Student: The target is small ribosomal subunit protein uS8, from the unclassified Parcubacteria group.

Target sequence: MTDTISDMFNRIKSAQAVSKETVMVPFSNLKYEIAKILQKEGFIEKVEKKGRSSKKIMDIVLKYNDKKPVISGIKRISKSGQRVYIRSKKIRKVKEGYGVAIVSTPKGLMTDKEAKKARFGGEIICEIW

Starting binder: DNERKRIRKQYDRVKREYENNKRLIKRLQKELKRLMKHYSDDDPEVIELQEEVMNNILRQYEIKDELDDLEDLLEQ

Predicted starting complex, target first:
């Protein structure tokens, strides 16, 4: 069974490969929170919720710089059955500081920088660069 | 009509679960804060409690998804 967070990332990668302006992803509150962090960090232009109930989707507006996707890569790190828990001081920079990690912490989802500054450990969900 | 009444009962149950889990997360976060004043990140009790909080936060997203779906059905 495909991980739903991985499905979102695959849809983003596929859309970028053909230079689409937007990509539609089935909605969930967790995926939406991840997308909002991507927006805040400048990796996507915006994310909007659309539709109702079982037809609810997220409409992600992709971001390009001179026709090159702003997102160079996305890697799913922690999955069901293969969790990657890491202490605050063990959080390492993504791509030598040019990327970010999204970390699930006891205070919610945040970036690696935010988690380290707040001295929270957590589960690394994904890395984006 | 009977279907709508069934959906409302399910909504009430899921809403209680949502609120209960929200309170649980809050209590566990306070306990974690207290524990971390006196113990390091390496302490097994700290690690176990952190994992419990994070698992309940992930569960809260799942309950919210279910609650949203039921709300939409009740608005039809």
């Amino acid at each position: 069974m495909t991980d739903t967070i991985s499905d979102m990332f695959n849809r983003i990668k596929s859309a970028q490969a053909v230079s689409k302006e937007t990509v539609m992803v089935p909605f969930s509150n967790l995926k939406y929170e991840i997308a909002k962090i991507l927006q805040k960090e400048g990796f996507i232009e915006k994310v909007e919720k659309k539709g109702r109930s079982s037809k609810k989707i997220m409409d992600i507006v992709l971001k390009y710089n001179d026709k090159k996707p702003v997102i160079s890569g996305i890697k799913r790190i922690s999955k069901s059955g293969q969790r990657v828990y890491i202490r605050s001081k063990k959080i390492r920079k993504v791509k030598e500081g040019y990327g970010v990690a999204i970390v699930s912490t006891p205070k919610g989802l945040m970036t690696d920088k935010e988690a380290k500054k707040a001295r929270f450990g957590g589960e690394i969900i994904c890395e984006i660069w | 009509d009977n279907e709508r009444k069934r959906i409302r009962k399910q909504y009430d149950r899921v809403k209680r679960e949502y609120e209960n889990n929200k309170r649980l997360i809050k209590r566990l976060q306070k306990e974690l804060k207290r524990l971390m004043k006196h113990y390091s990140d390496d302490d097994p009790e700290v690690i176990e409690l952190q994992e419990e909080v994070m698992n309940n936060i992930l569960r809260q997203y799942e309950i919210k998804d279910e609650l949203d779906d039921l709300e939409d059905l009740l608005e039809q």

Tutor: All structures and outcomes here are computed predictions, with nothing measured in a lab.

Student: What does Ile57Phe + Asp65His + Asp68Asn + Glu75Trp do to the binder?

Tutor: It is expected to hurt badly. In the starting binder's second helix, Ile57 rests against target Pro106, Asp65 and Asp68 hydrogen-bond to target Asn29, and Glu75 forms a salt bridge with target Arg52. The variant cannot be placed reliably, so no single swap can be blamed.

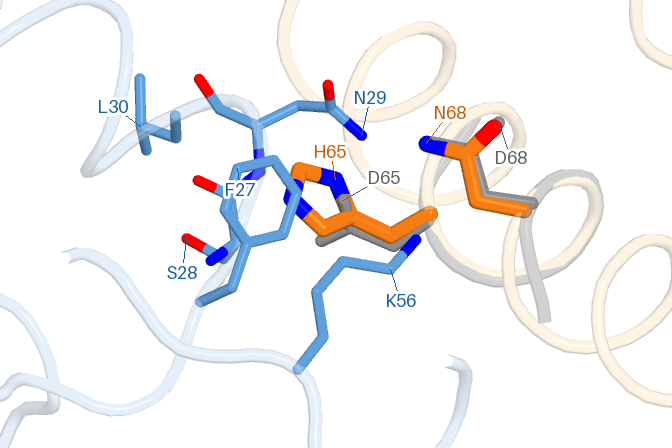
Asp65His and Asp68Asn overlaid on the earlier pose near target Ser28, Asn29 and Leu30, with old side chains gray, new ones orange and target residues blue. These views use one predicted model apiece and draw its polar contacts as dashes; the text goes by what most predictions agree on, which may be fewer bonds.

Student: And Glu51Lys alone?

Tutor: That is a predicted gain, and it is carried forward. Glu51, in the second helix, only grazes target Tyr85, whereas lysine lies against it. Its longer hydrocarbon stretch probably suits the aromatic ring.

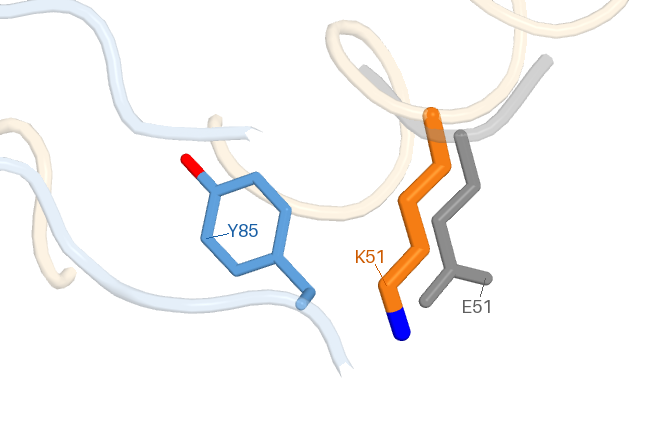
Glu51Lys beside target Tyr85.

Student: What about adding Lys5Arg + Ile47Val + Met54Ile + Asp69Tyr?

Tutor: These are expected to help, and all four join the best design so far. Tyr69 reaches the target loop at Ser53 and Ser54, where aspartate had no lasting contact. Ile54 occupies methionine's place among target Tyr85, Ser104, Thr105, Pro106 and Gly122. Val47 keeps the contact with target Tyr85, and position 5 stays off the interface. Added loop contact or a better fit at 54 could be responsible, but neither is isolated.

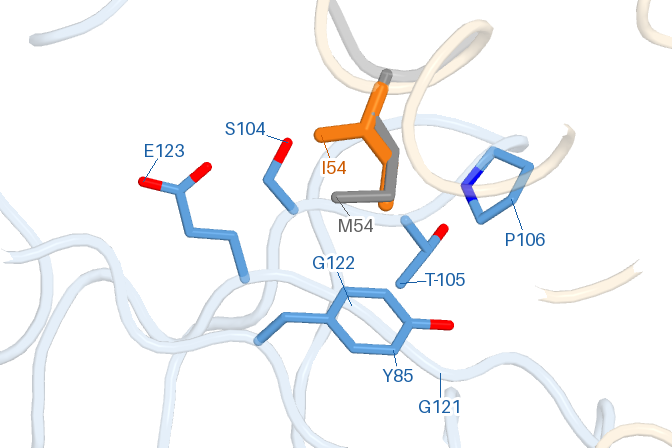
Met54Ile among target Tyr85, Ser104, Thr105, Pro106 and Gly122.

Student: How does Lys51Gln compare?

Tutor: No real change is predicted, so lysine stays. Glutamine also leans on target Tyr85, suggesting that contact with the ring, or being rid of glutamate's negative charge, matters more than a positive charge.

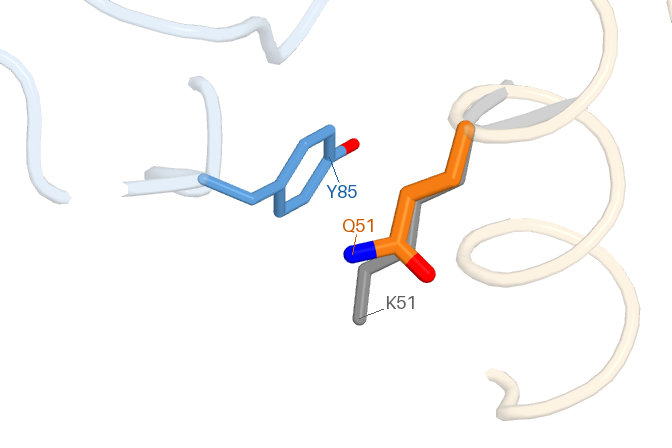
Lys51Gln next to target Tyr85.

Student: What happens with Gln50Asp + Ile54Phe + Ile57Leu + Tyr69Met?

Tutor: A large predicted loss. Binder Gln50 hydrogen-bonds to target Tyr85 and the Gly121 backbone; aspartate loses those bonds and sits near the similarly charged target Glu123. Phe54 leaves target Pro106 for Arg83 and Glu123, Leu57 also loses that proline, and Met69 keeps target Ser53 but not Ser54. Binder Val47 and Leu58 lose their contacts too. Perhaps the phenyl ring is too bulky and shifts the helix.

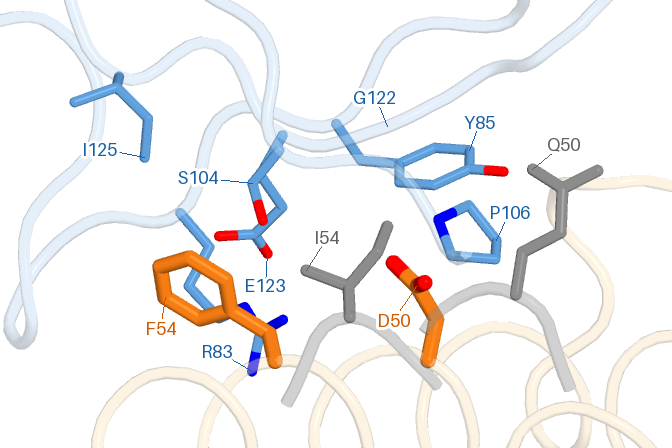
Ile54Phe and Gln50Asp with target Arg83, Tyr85, Ser104, Pro106 and Glu123.

Student: And Gln29Lys + Gln50Phe + Asp65Glu + Leu73Glu?

Tutor: The prediction is a heavy loss, with no trustworthy bound arrangement. Binder Gln29, in the first helix, normally hydrogen-bonds to the backbone of target Pro106, while Leu73 only brushes target Ser53. Phenylalanine cannot make Gln50's hydrogen bonds, and glutamate may be too long to reproduce Asp65's fit against target Asn29. Individual effects remain unknown.

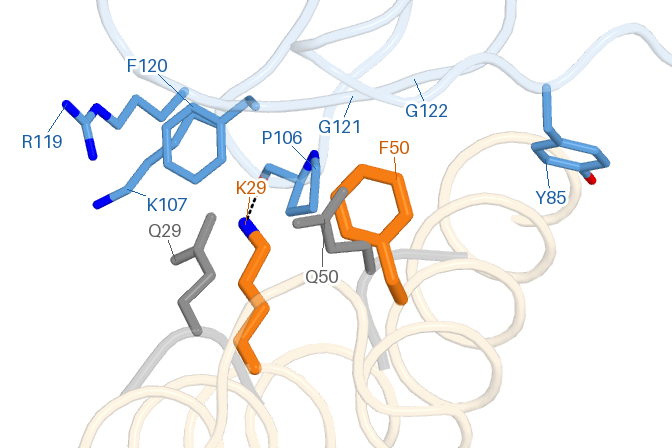
Gln50Phe and Gln29Lys near target Tyr85, Pro106 and Gly121.

Student: Does Arg59Glu matter?

Tutor: It is predicted to be neutral and is not kept. Neither side chain at this second-helix position engages the target, which probably explains why reversing the charge is tolerated.

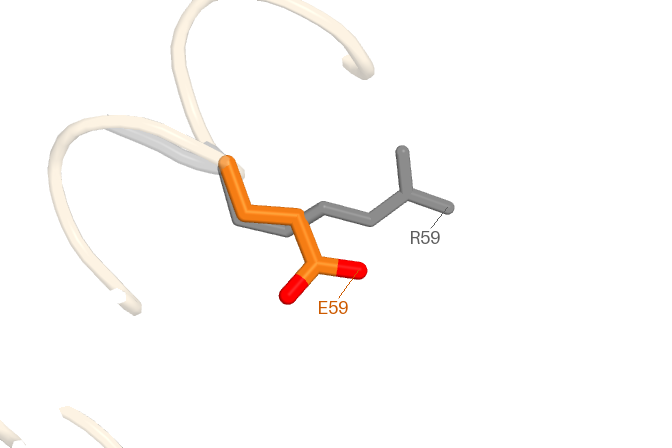
Arg59Glu, with no target residue close enough to draw.

Student: What about Val53Ile?

Tutor: The prediction hardly moves, and valine stays. Both branched side chains sit against target Pro106, so the extra carbon seems to fit without adding anything useful.

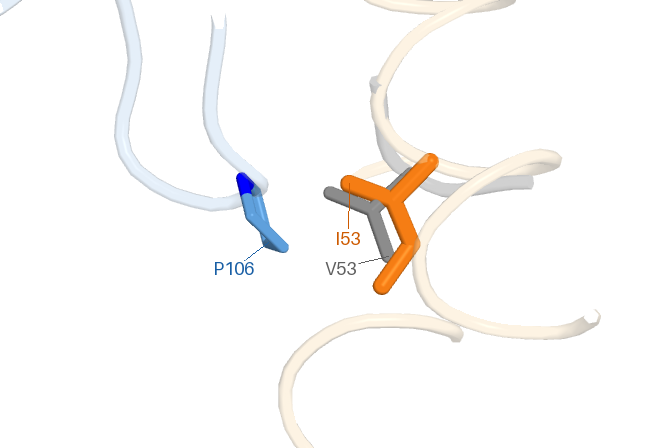
Val53Ile beside target Pro106.

Student: How does Leu58Met + Tyr69Leu + Asp72Arg + Glu75Asp fare?

Tutor: No gain or loss is expected, and none is retained. Met58 keeps leucine's contact with target Leu30. Leu69 and Asp75 have no persistent target contact, but Arg72 preserves the hydrogen bond to the backbone of target Ser53 and also reaches Ser54. Binder Asp41 gains a salt bridge with target Arg119. These changes may offset each other, or each may matter little.

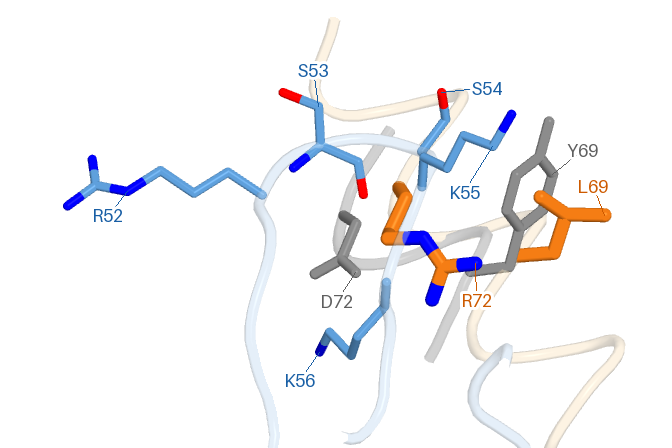
Asp72Arg and Tyr69Leu by the target loop from Arg52 to Lys56.

Student: And Gln76Met?

Tutor: It comes out level in the prediction, so glutamine stays. This last binder residue only skims target Arg52 and Ser53, and methionine makes no regular contact. There was probably little to lose.

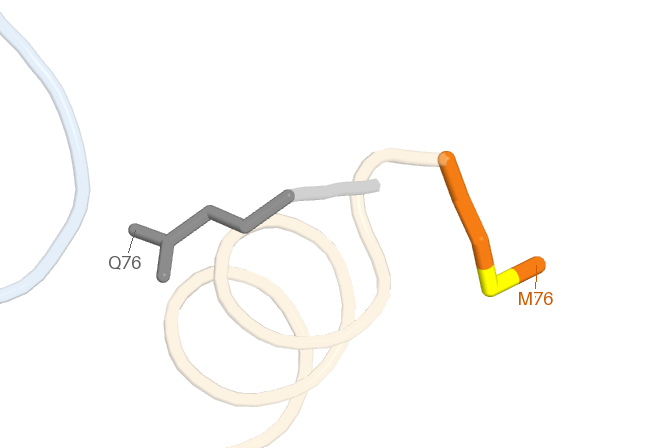
Gln76Met with the old binder overlaid on the new pose and no target residue near enough to draw.

Student: What of Lys51Thr + Asp72Gln + Glu75Tyr + Gln76Met?

Tutor: That combination is expected to hurt. Short Thr51 scarcely reaches target Tyr85, and binder Asp42 loses its salt bridge with target Lys89. Gln72 hydrogen-bonds to the backbone of target Ser53 and now Ser54, while Tyr75 and Met76 lose faint contacts. Met76 was neutral alone, and weaker packing at 51 is a plausible but unproven cause.

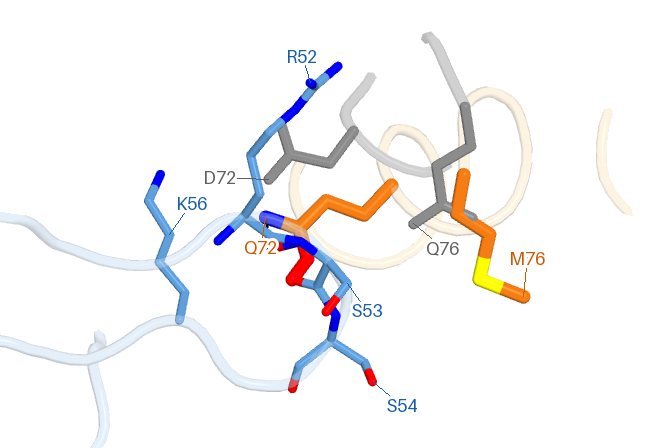
Asp72Gln and Gln76Met near target Arg52, Ser53, Ser54 and Lys56.

Student: What does Tyr61Trp do?

Tutor: It brings a predicted loss. Both rings lie against target Asn29, Leu30 and Glu33, at the start of a target helix, so the contacts do not explain it. The larger double ring may fit less comfortably.

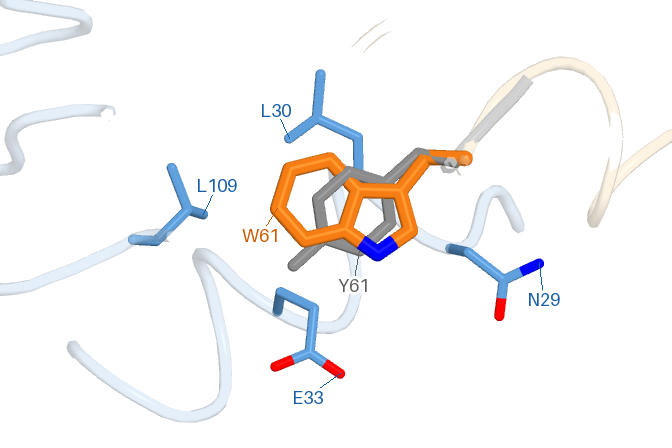
Tyr61Trp with target Asn29, Leu30, Glu33 and Leu109.

Student: And Gln50Asp + Ile57Leu + Tyr69Leu + Glu75Asp?

Tutor: This design is predicted to match the best design so far, without replacing it. Asp50 hydrogen-bonds to target Tyr85, though not Gly121, and both it and Leu57 touch target Pro106. Leu69 keeps target Ser53, and Asp75 still grazes target Arg52. Since Asp50 and Leu57 are tolerated here, suspicion for their earlier design's loss falls on Phe54, although Met69 was also present.

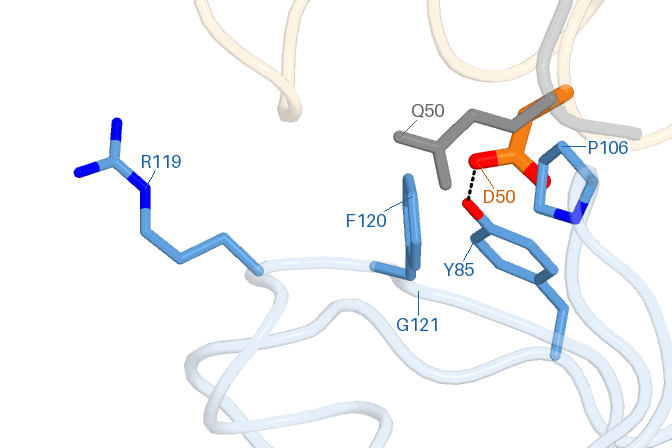
Gln50Asp near target Tyr85, Pro106 and Gly121.

Student: How about Leu58Ala?

Tutor: Little difference is expected, and leucine stays. Alanine is too short to reach target Leu30, while binder Asn55 gains a hydrogen bond to target Arg83. Either the bond compensates or the leucine contributes little.

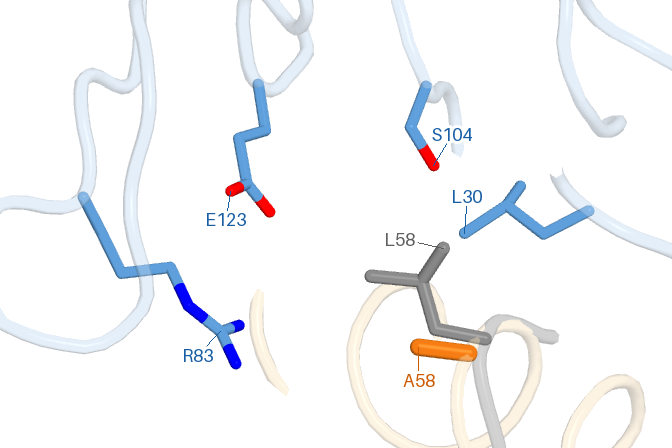
Leu58Ala with target Leu30, Arg83, Ser104 and Glu123.

Student: What follows from Leu32Ile + Ile54Val + Lys64Leu + Glu75Asn?

Tutor: A steep predicted loss. Ile32 still meets target Pro106, Leu64 still meets target Asn29, and Asn75 gives up only a marginal contact with target Arg52. Val54, however, loses target Tyr85 and Gly122, and binder Val47 also comes away from that tyrosine. Valine may underfill the site, though the other swaps could contribute.

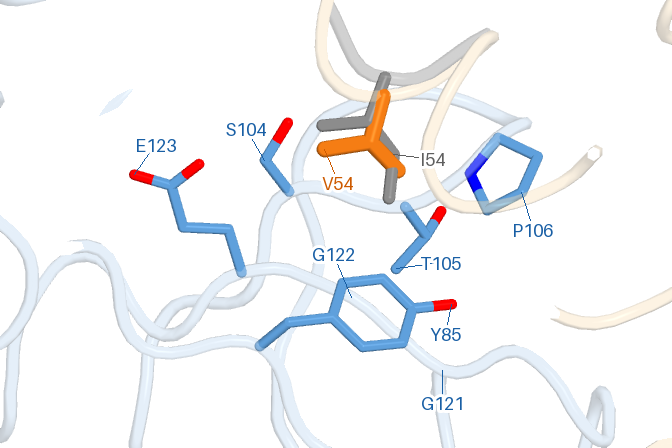
Ile54Val among target Tyr85, Ser104, Thr105, Pro106 and Gly122.

Student: And Ser40Asp + Tyr61Phe + Tyr69Phe + Gln76Glu?

Tutor: The predicted outcome is a tie, so these are left out. Both phenylalanines keep the tyrosines' contacts, and Phe61 adds target Leu109, suggesting that neither hydroxyl is essential. Glu76 hydrogen-bonds to target Ser53, and position 40, in the binder's loop, stays clear of the target. Binder Asp42 again loses its bridge to target Lys89, so that bridge seems dispensable.

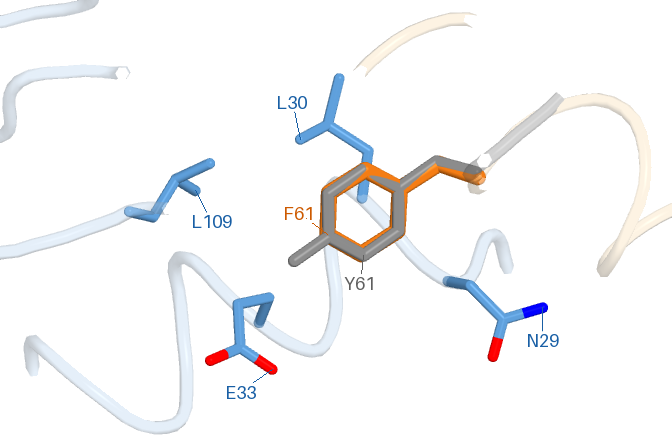
Tyr61Phe with target Asn29, Leu30, Glu33 and Leu109.

Student: Which design is best overall?

Tutor: The one carrying Lys5Arg + Ile47Val + Glu51Lys + Met54Ile + Asp69Tyr. It is a predicted gain over the start, with a confidently modelled interface.

Final binder: DNERRRIRKQYDRVKREYENNKRLIKRLQKELKRLMKHYSDDDPEVVELQKEVINNILRQYEIKDELDYLEDLLEQ

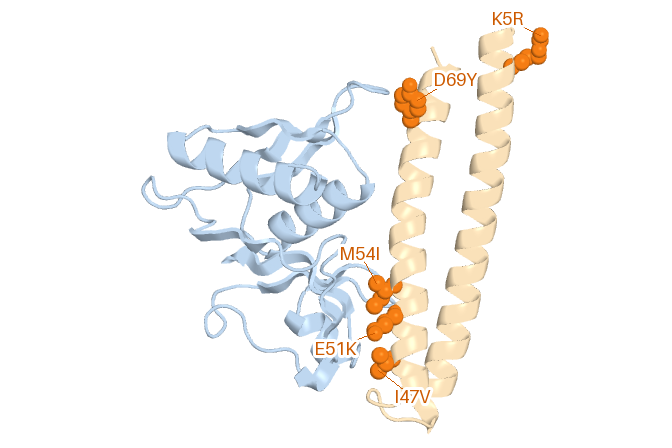
The whole final complex, with the target pale blue, the binder pale orange and side chains that differ from the start as orange spheres.

Student: What does this target want from a binder?

Tutor: The predictions favor a helix covering target Tyr85 and Pro106 and continuing past target Asn29. Binder position 54 appears to need a medium hydrophobic side chain such as isoleucine or methionine. Position 51 favors lysine or glutamine against target Tyr85, with Val47 alongside. Aliphatic residues at binder 32, 53 and 57 surround target Pro106, and position 50 suits a polar side chain that bonds to target Tyr85.

Further along, the predictions favor a single aromatic ring at binder 61. The best design keeps Asp65 and Asp68 bonded to target Asn29 and binder Gln29 bonded to the backbone of target Pro106, though none was changed alone. Binder positions 58, 59, 69 and 76 look more forgiving.

The predictions argue against glutamate at binder 51 and tryptophan at 61. Less certainly, because other swaps came with them, they discourage phenylalanine or valine at 54, threonine at 51, and replacing several hydrogen-bonding residues at once.